# Design review: a minibinder against Toxin Y4kP

Target, Toxin Y4kP from Terasakiella: MQIIWLSSAQNDLRLIRDYIFTENPQAAKKVALRLLDKTKMLADMPEMGRSGRVNGTKELVFQDIPFIVVYQLTTEHIEVLRILHTSQKWPDEF

Starting binder: QEEEEEEDDNAWVRRLLRERGFTPGHSPELPPALEALGAQEAAFLEYMKLRGQDSPEARRAKREAREEYERARELYERLRAAQ

Modelled complex:
Amino acid sequence: MQIIWLSSAQNDLRLIRDYIFTENPQAAKKVALRLLDKTKMLADMPEMGRSGRVNGTKELVFQDIPFIVVYQLTTEHIEVLRILHTSQKWPDEF
Amino acid sequence: QEEEEEEDDNAWVRRLLRERGFTPGHSPELPPALEALGAQEAAFLEYMKLRGQDSPEARRAKREAREEYERARELYERLRAAQ
Repeated sequence: MQIIWLSSAQNDLRLIRDYIFTENPQAAKKVALRLLDKTKMLADMPEMGRSGRVNGTKELVFQDIPFIVVYQLTTEHIEVLRILHTSQKWPDEF
Repeated sequence: QEEEEEEDDNAWVRRLLRERGFTPGHSPELPPALEALGAQEAAFLEYMKLRGQDSPEARRAKREAREEYERARELYERLRAAQ
């Protein structure tokens, strides 16, 4: 089954790469590849994600990185819609 | 720099996607709740990228990111409740 990354998810991955790059330049590509590797499993197991918080979506959860892949299953393909950070707690004031 | 050259970064993403057997695509629209989550995410990541910076420009950008985060979060909550 074909997996299409919509422009929204492409932009999300870029923003995540840029953010991680400021923290650890060597980790930025590694996190991106980790996201892609698990997402590739959807080609064989399109139902493996949990029901998403937005109706009609599913969420692919990772144990080792703080991101979730939001996708949608159509009759013809899988659409990757967004990549979200699992924790959005603001840090204490500087 | 040009907005299309943030696409040098997107060119990297598209290249990586194709190397891994994915298809980069275009969508004209997403569910509104998911767009609100994306705006929330972008604001959060912008703030976190700047968090170690204290210039007047960085402080303004961080304040704007917090305002956008709150706006997007409130919109998402309204849209989710209507699902």

All structures and binding changes described here are computed predictions, not measurements.

## F22L+A43G

Basically, F22L+A43G pushes predicted binding upward. In a binder loop, leucine keeps phenylalanine's contacts with target I3, W5, L36 and K40 but gives up T39, so a smaller hydrophobe appears sufficient. Position 43 in helix 2 only grazes target W90 either way. Neither swap can be credited alone, and both enter the working design.

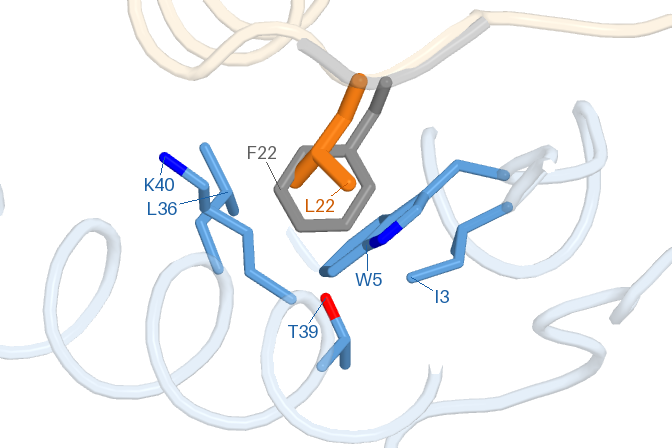
F22L, with the old side chain gray, the new one orange, and target I3, W5, L36, T39 and K40 blue. In every panel, a dashed line is a polar contact in that particular model; a bond that most other predictions lack is treated as absent in the text.

## L34Q+K49S+R66T

The binder with L34Q+K49S+R66T is predicted to underperform the working design by a wide margin. In helix 2, L34 lies against target V70, L81 and R82; glutamine keeps only R82 and adds V54, plausibly a poor trade on a hydrophobic patch. S49 largely withdraws from target D18 and T22, while T66 still meets target W90.

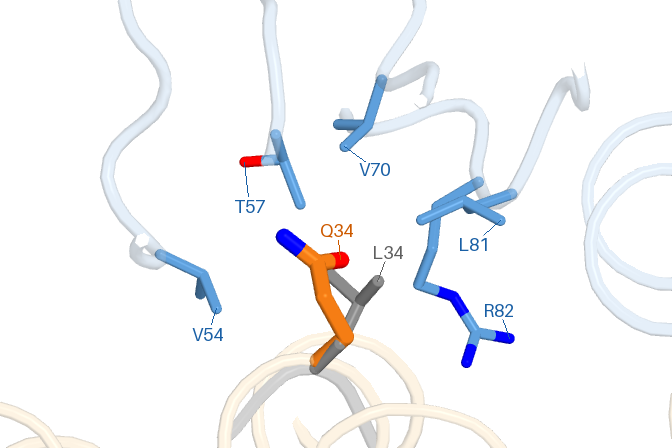
L34Q beside target V54, V70, L81 and R82.

## R14Y+L45Y

For R14Y+L45Y, the prediction is essentially no change from the working design. Tyrosine at 45 covers the same target L15, I16 and Y19 as leucine, suggesting room for a ring but little reward. Binder position 14 only brushes target Q10 before and after. Neither swap is kept.

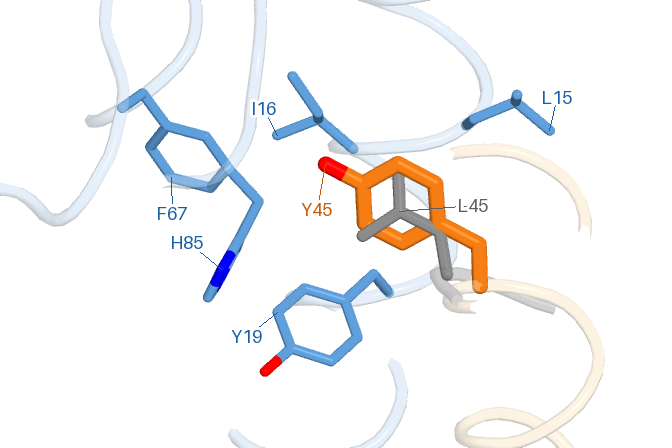
L45Y beside target L15, I16 and Y19.

## G43R+F44Y

Variant G43R+F44Y behaves in the model much like the working design and is set aside. Y44 stays against target Q88 and W90, trading H85 contact for a hydrogen bond to the K89 backbone, perhaps an even exchange. R43 loses glycine's marginal touch on target W90.

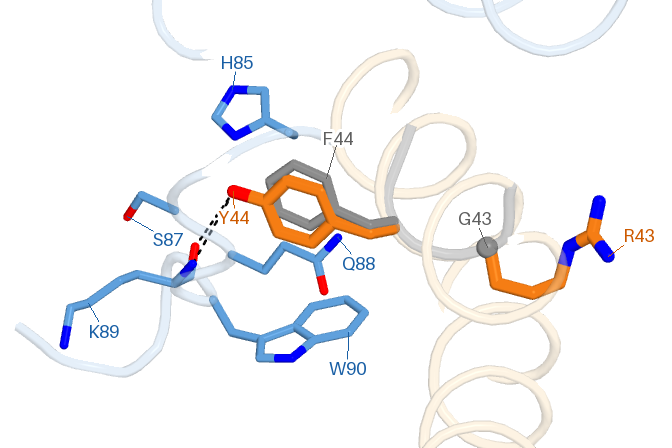
G43R+F44Y near target H85, Q88, K89 and W90.

## L17W+R66N+Q83L

Looking at L17W+R66N+Q83L, the predicted binding verdict is strongly unfavorable. In helix 1, tryptophan keeps target W5 and Q10 but loses L36, possibly because it is too bulky to sit as leucine does. N66 lets go of target W90, and L83 loses a hydrogen bond to the target R53 backbone. Any of these losses could matter.

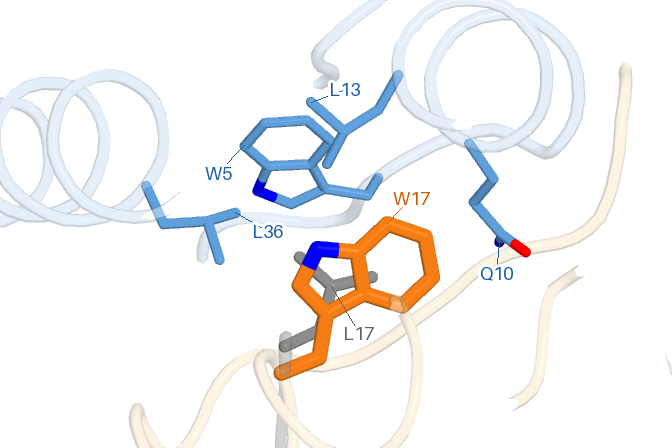
L17W among target W5, Q10, L13 and L36.

## N10L+E41N+G52R

Here's what N10L+E41N+G52R does to this binder: it raises predicted affinity. L10 replaces hydrogen bonds to target N11 and R14 with packing. The shorter, neutral N41 keeps glutamate's bond to the target H85 backbone, drops the one to Q88 and adds one to the I83 backbone. In a loop where glycine had no steady partner, R52 forms a salt bridge with target E23. Each could contribute, and all three join the working design.

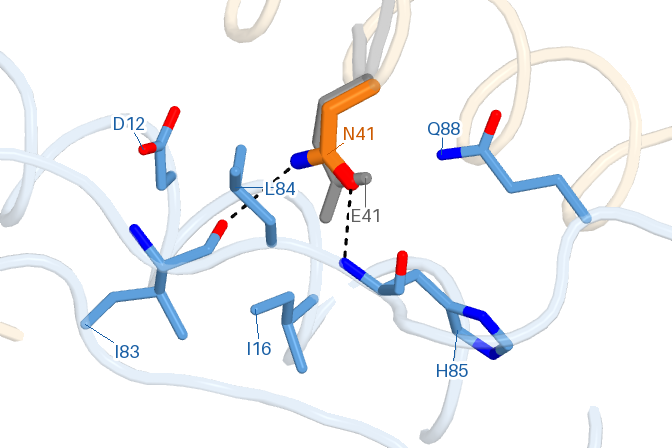
E41N beside target I83, L84, H85 and Q88.

## E7N+R20N+K49R

Basically, E7N+R20N+K49R leaves predicted binding about where it is, and the swaps are dropped. N20 retains target L36 but loses L33, the D37 salt bridge and a hydrogen bond to K40. R49 adds target T22 to D18 and Y19, and position 7 stays off the interface. The lost contacts may be dispensable or compensated.

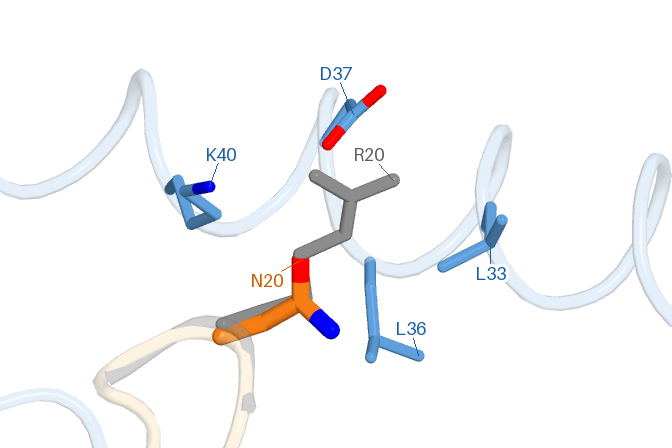
R20N facing target L33, L36, D37 and K40.

## V13A+H26P+E46T

The binder with V13A+H26P+E46T is expected to roughly match the working design, which stands. Trimming V13 in helix 1 loses target L13 and R14, but neighboring binder W12 picks up both, which may cushion the change. P26 gains a main-chain hydrogen bond with target S7. Position 46 has no stable contact in either form.

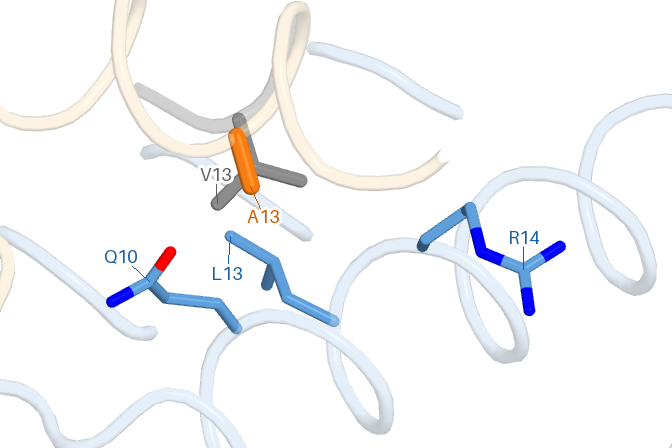
V13A beside target Q10, L13 and R14.

## P28V+K49R

For P28V+K49R, the model shows no real change from the working design, so neither is adopted. Valine takes over proline's loop contact with target L6, and arginine lies along target D18 and Y19 as lysine does. Both preserve the local chemistry, which probably explains the tie.

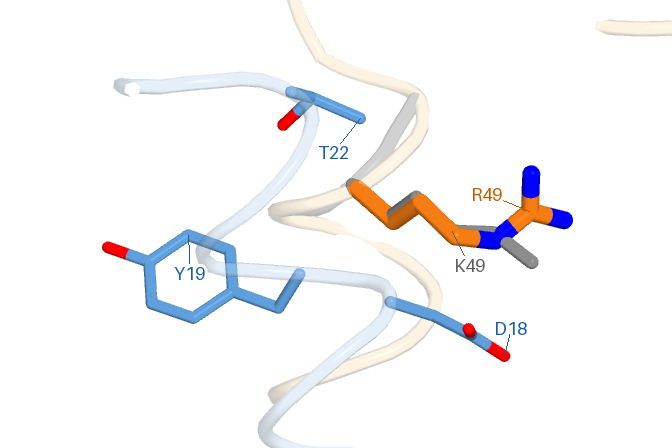
K49R near target D18, Y19 and T22.

## P24W+K49R+Y76E

Variant P24W+K49R+Y76E is modelled as about equivalent to the working design and goes no further. In the binder strand, W24 turns glancing contacts with target W5 and Q10 into packing. E76 gains a salt bridge to target R53, and R49 keeps lysine's partners. However, binder L17 loses target Q10 and binder L22 loses target W5, so the new ring may merely displace existing contacts.

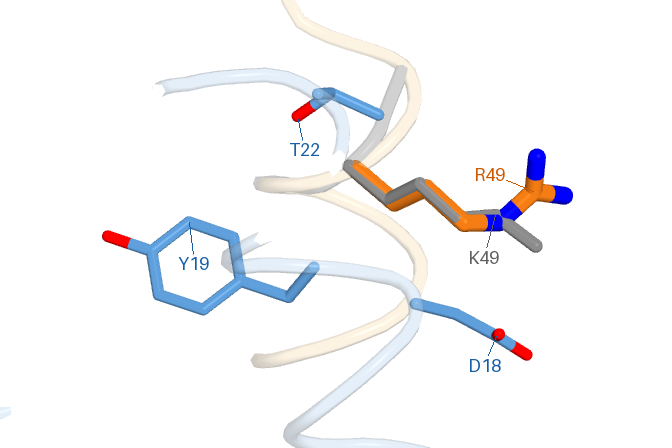
K49R with target D18, Y19 and T22.

## E4V+A42M+Y69L

Looking at E4V+A42M+Y69L, the computed verdict is unfavorable. M42 packs more fully on target L15, and position 4 remains unengaged. L69 in helix 3 still reaches target W90, but binder Q40 loses its bond to target Q88 and binder M48 loses target P91. Tyrosine may support this target loop better, though its effect is not isolated.

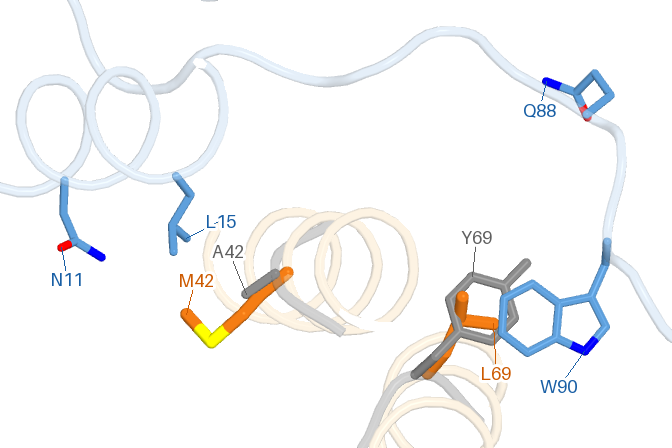
A42M+Y69L with target N11, L15, Q88 and W90.

## W12F+T23S+N41D

Here's what W12F+T23S+N41D does: it lowers predicted affinity. The smaller F12 loses target A32, and S23 keeps its strand pairing but, lacking threonine's methyl, loses target I4. D41 gives up the target I83 backbone bond and returns to the earlier glutamate's contacts. This suggests that asparagine's amide, a donor both acids lack, is useful here.

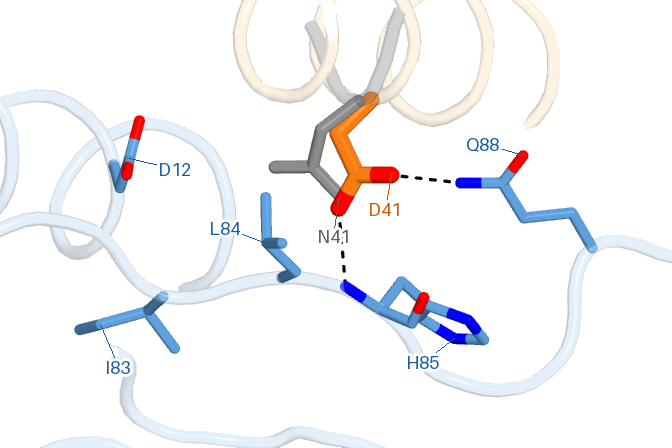
N41D beside target D12, I83, L84, H85 and Q88.

## D9A+K49R

Basically, D9A+K49R moves predicted binding almost nowhere and is not retained. In the loop before helix 1, A9 keeps target R14 and adds R17, while binder L10 loses its hold on target R14. R49 again meets target D18 and Y19. The acid at 9 seems unnecessary.

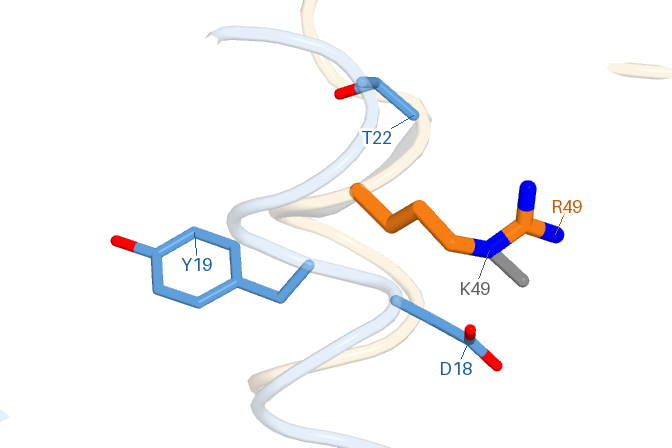
K49R alongside target D18, Y19 and T22.

## R20N+E35Q

The binder with R20N+E35Q is predicted to be about level with the working design and does not replace it. N20 loses the salt bridge to target D37 while still touching L36 and K40, and Q35 loses the one to target R82. Both bridges appear to add little, as is common for charge pairs competing with water.

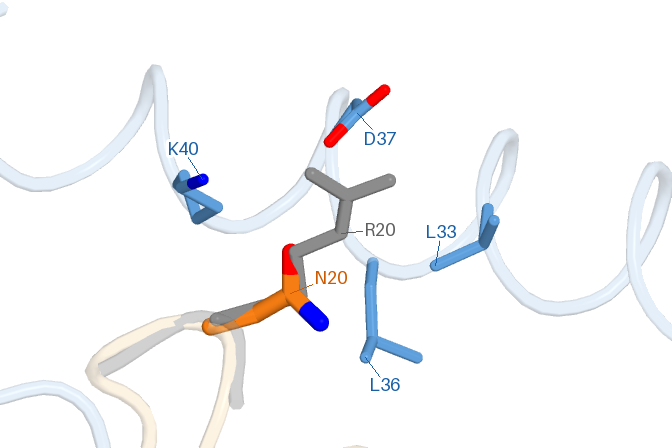
R20N near target L33, L36, D37 and K40.

## L17Q+A33Y

For L17Q+A33Y, the prediction is a large regression from the working design. Like tryptophan earlier, glutamine at 17 keeps target W5 and Q10 but loses L36. Y33 contacts target V54 as alanine does, although its bulk could also cost something. The shared loss suggests that leucine's shape and hydrophobicity suit the space between target W5 and L36.

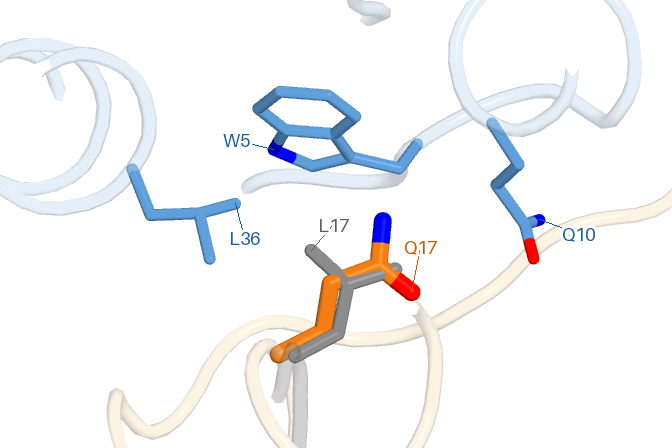
L17Q among target W5, Q10 and L36.

## V13A+K49R+A72G

Variant V13A+K49R+A72G behaves as a near equivalent in the model, leaving the working design in place. A13 again loses target L13 and R14, with binder W12 taking up L13. R49 adds target T22, and position 72 makes no lasting contact. Valine at 13 therefore looks replaceable.

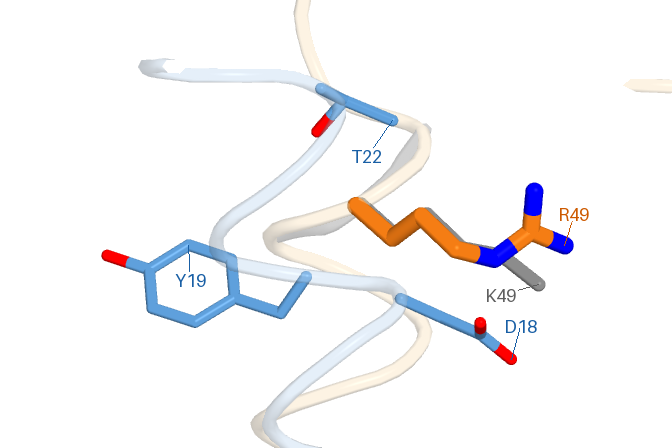
K49R facing target D18, Y19 and T22.

## G25Y+L37M+Q83L

Looking at G25Y+L37M+Q83L, the predicted verdict is sharply unfavorable. Y25 keeps the strand pairing and adds packing against target I4 and L6, but loses a hydrogen bond to Q10. Nearby binder S27 also loses bonds to target S7 and S8, so replacing glycine may disturb the adjoining loop. M37 retains target L84, and L83 gives up only faint contacts with target R53 and N55. Still, both designs containing Q83L fare much worse, so it remains a possible cause.

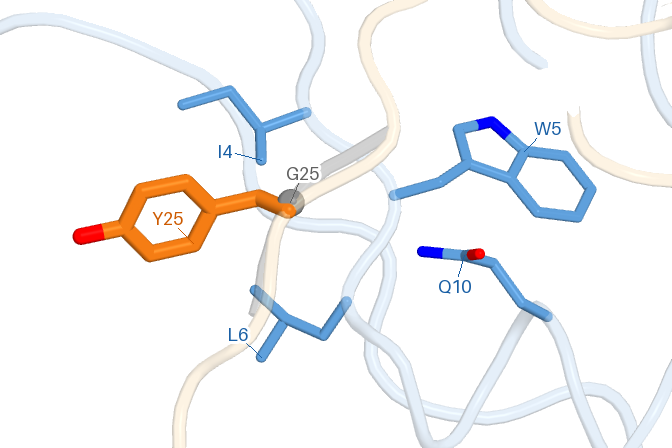
G25Y beside target I4, W5, L6 and Q10.

## N10L+F22L+E41N+A43G+G52R

The best design carries N10L+F22L+E41N+A43G+G52R and is predicted to bind far better than the start, with a confidently modelled interface.

Final sequence: QEEEEEEDDLAWVRRLLRERGLTPGHSPELPPALEALGAQNAGFLEYMKLRRQDSPEARRAKREAREEYERARELYERLRAAQ

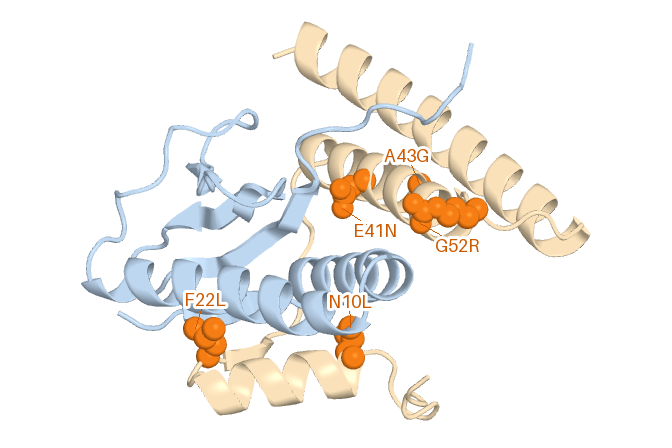
The final complex, with the target pale blue, the binder pale orange and side chains that differ from the start as orange spheres.

Because every swap comes with others, preferences at single positions are inferences. The predictions favor leucines at binder 17 and 22 against target W5 and L36, and at 34 against target V54 and L81. They favor a strand with T23 and G25 paired to target I3, W5 and S7, followed by S27 bonding to S7 and S8. They also favor a neutral amide at 41 for the target I83 and H85 backbone, and binder aromatics F44, Y47 and Y69 around target W90. Leucine at 10 and an arginine at 52 facing target E23 are worth keeping.

Binder positions 9, 13, 20 and 35 tolerate the swaps tried, as do 44 and 45 with tyrosine and 49 with arginine. The predictions argue against glutamine at 17 or 34, large rings at 17 or 25, and an acid at 41. Shrinking binder W12, T23, K49, R66 or Y69, or introducing A33Y, A42M or Q83L, also deserves caution, since these swaps appear only in designs predicted to bind worse.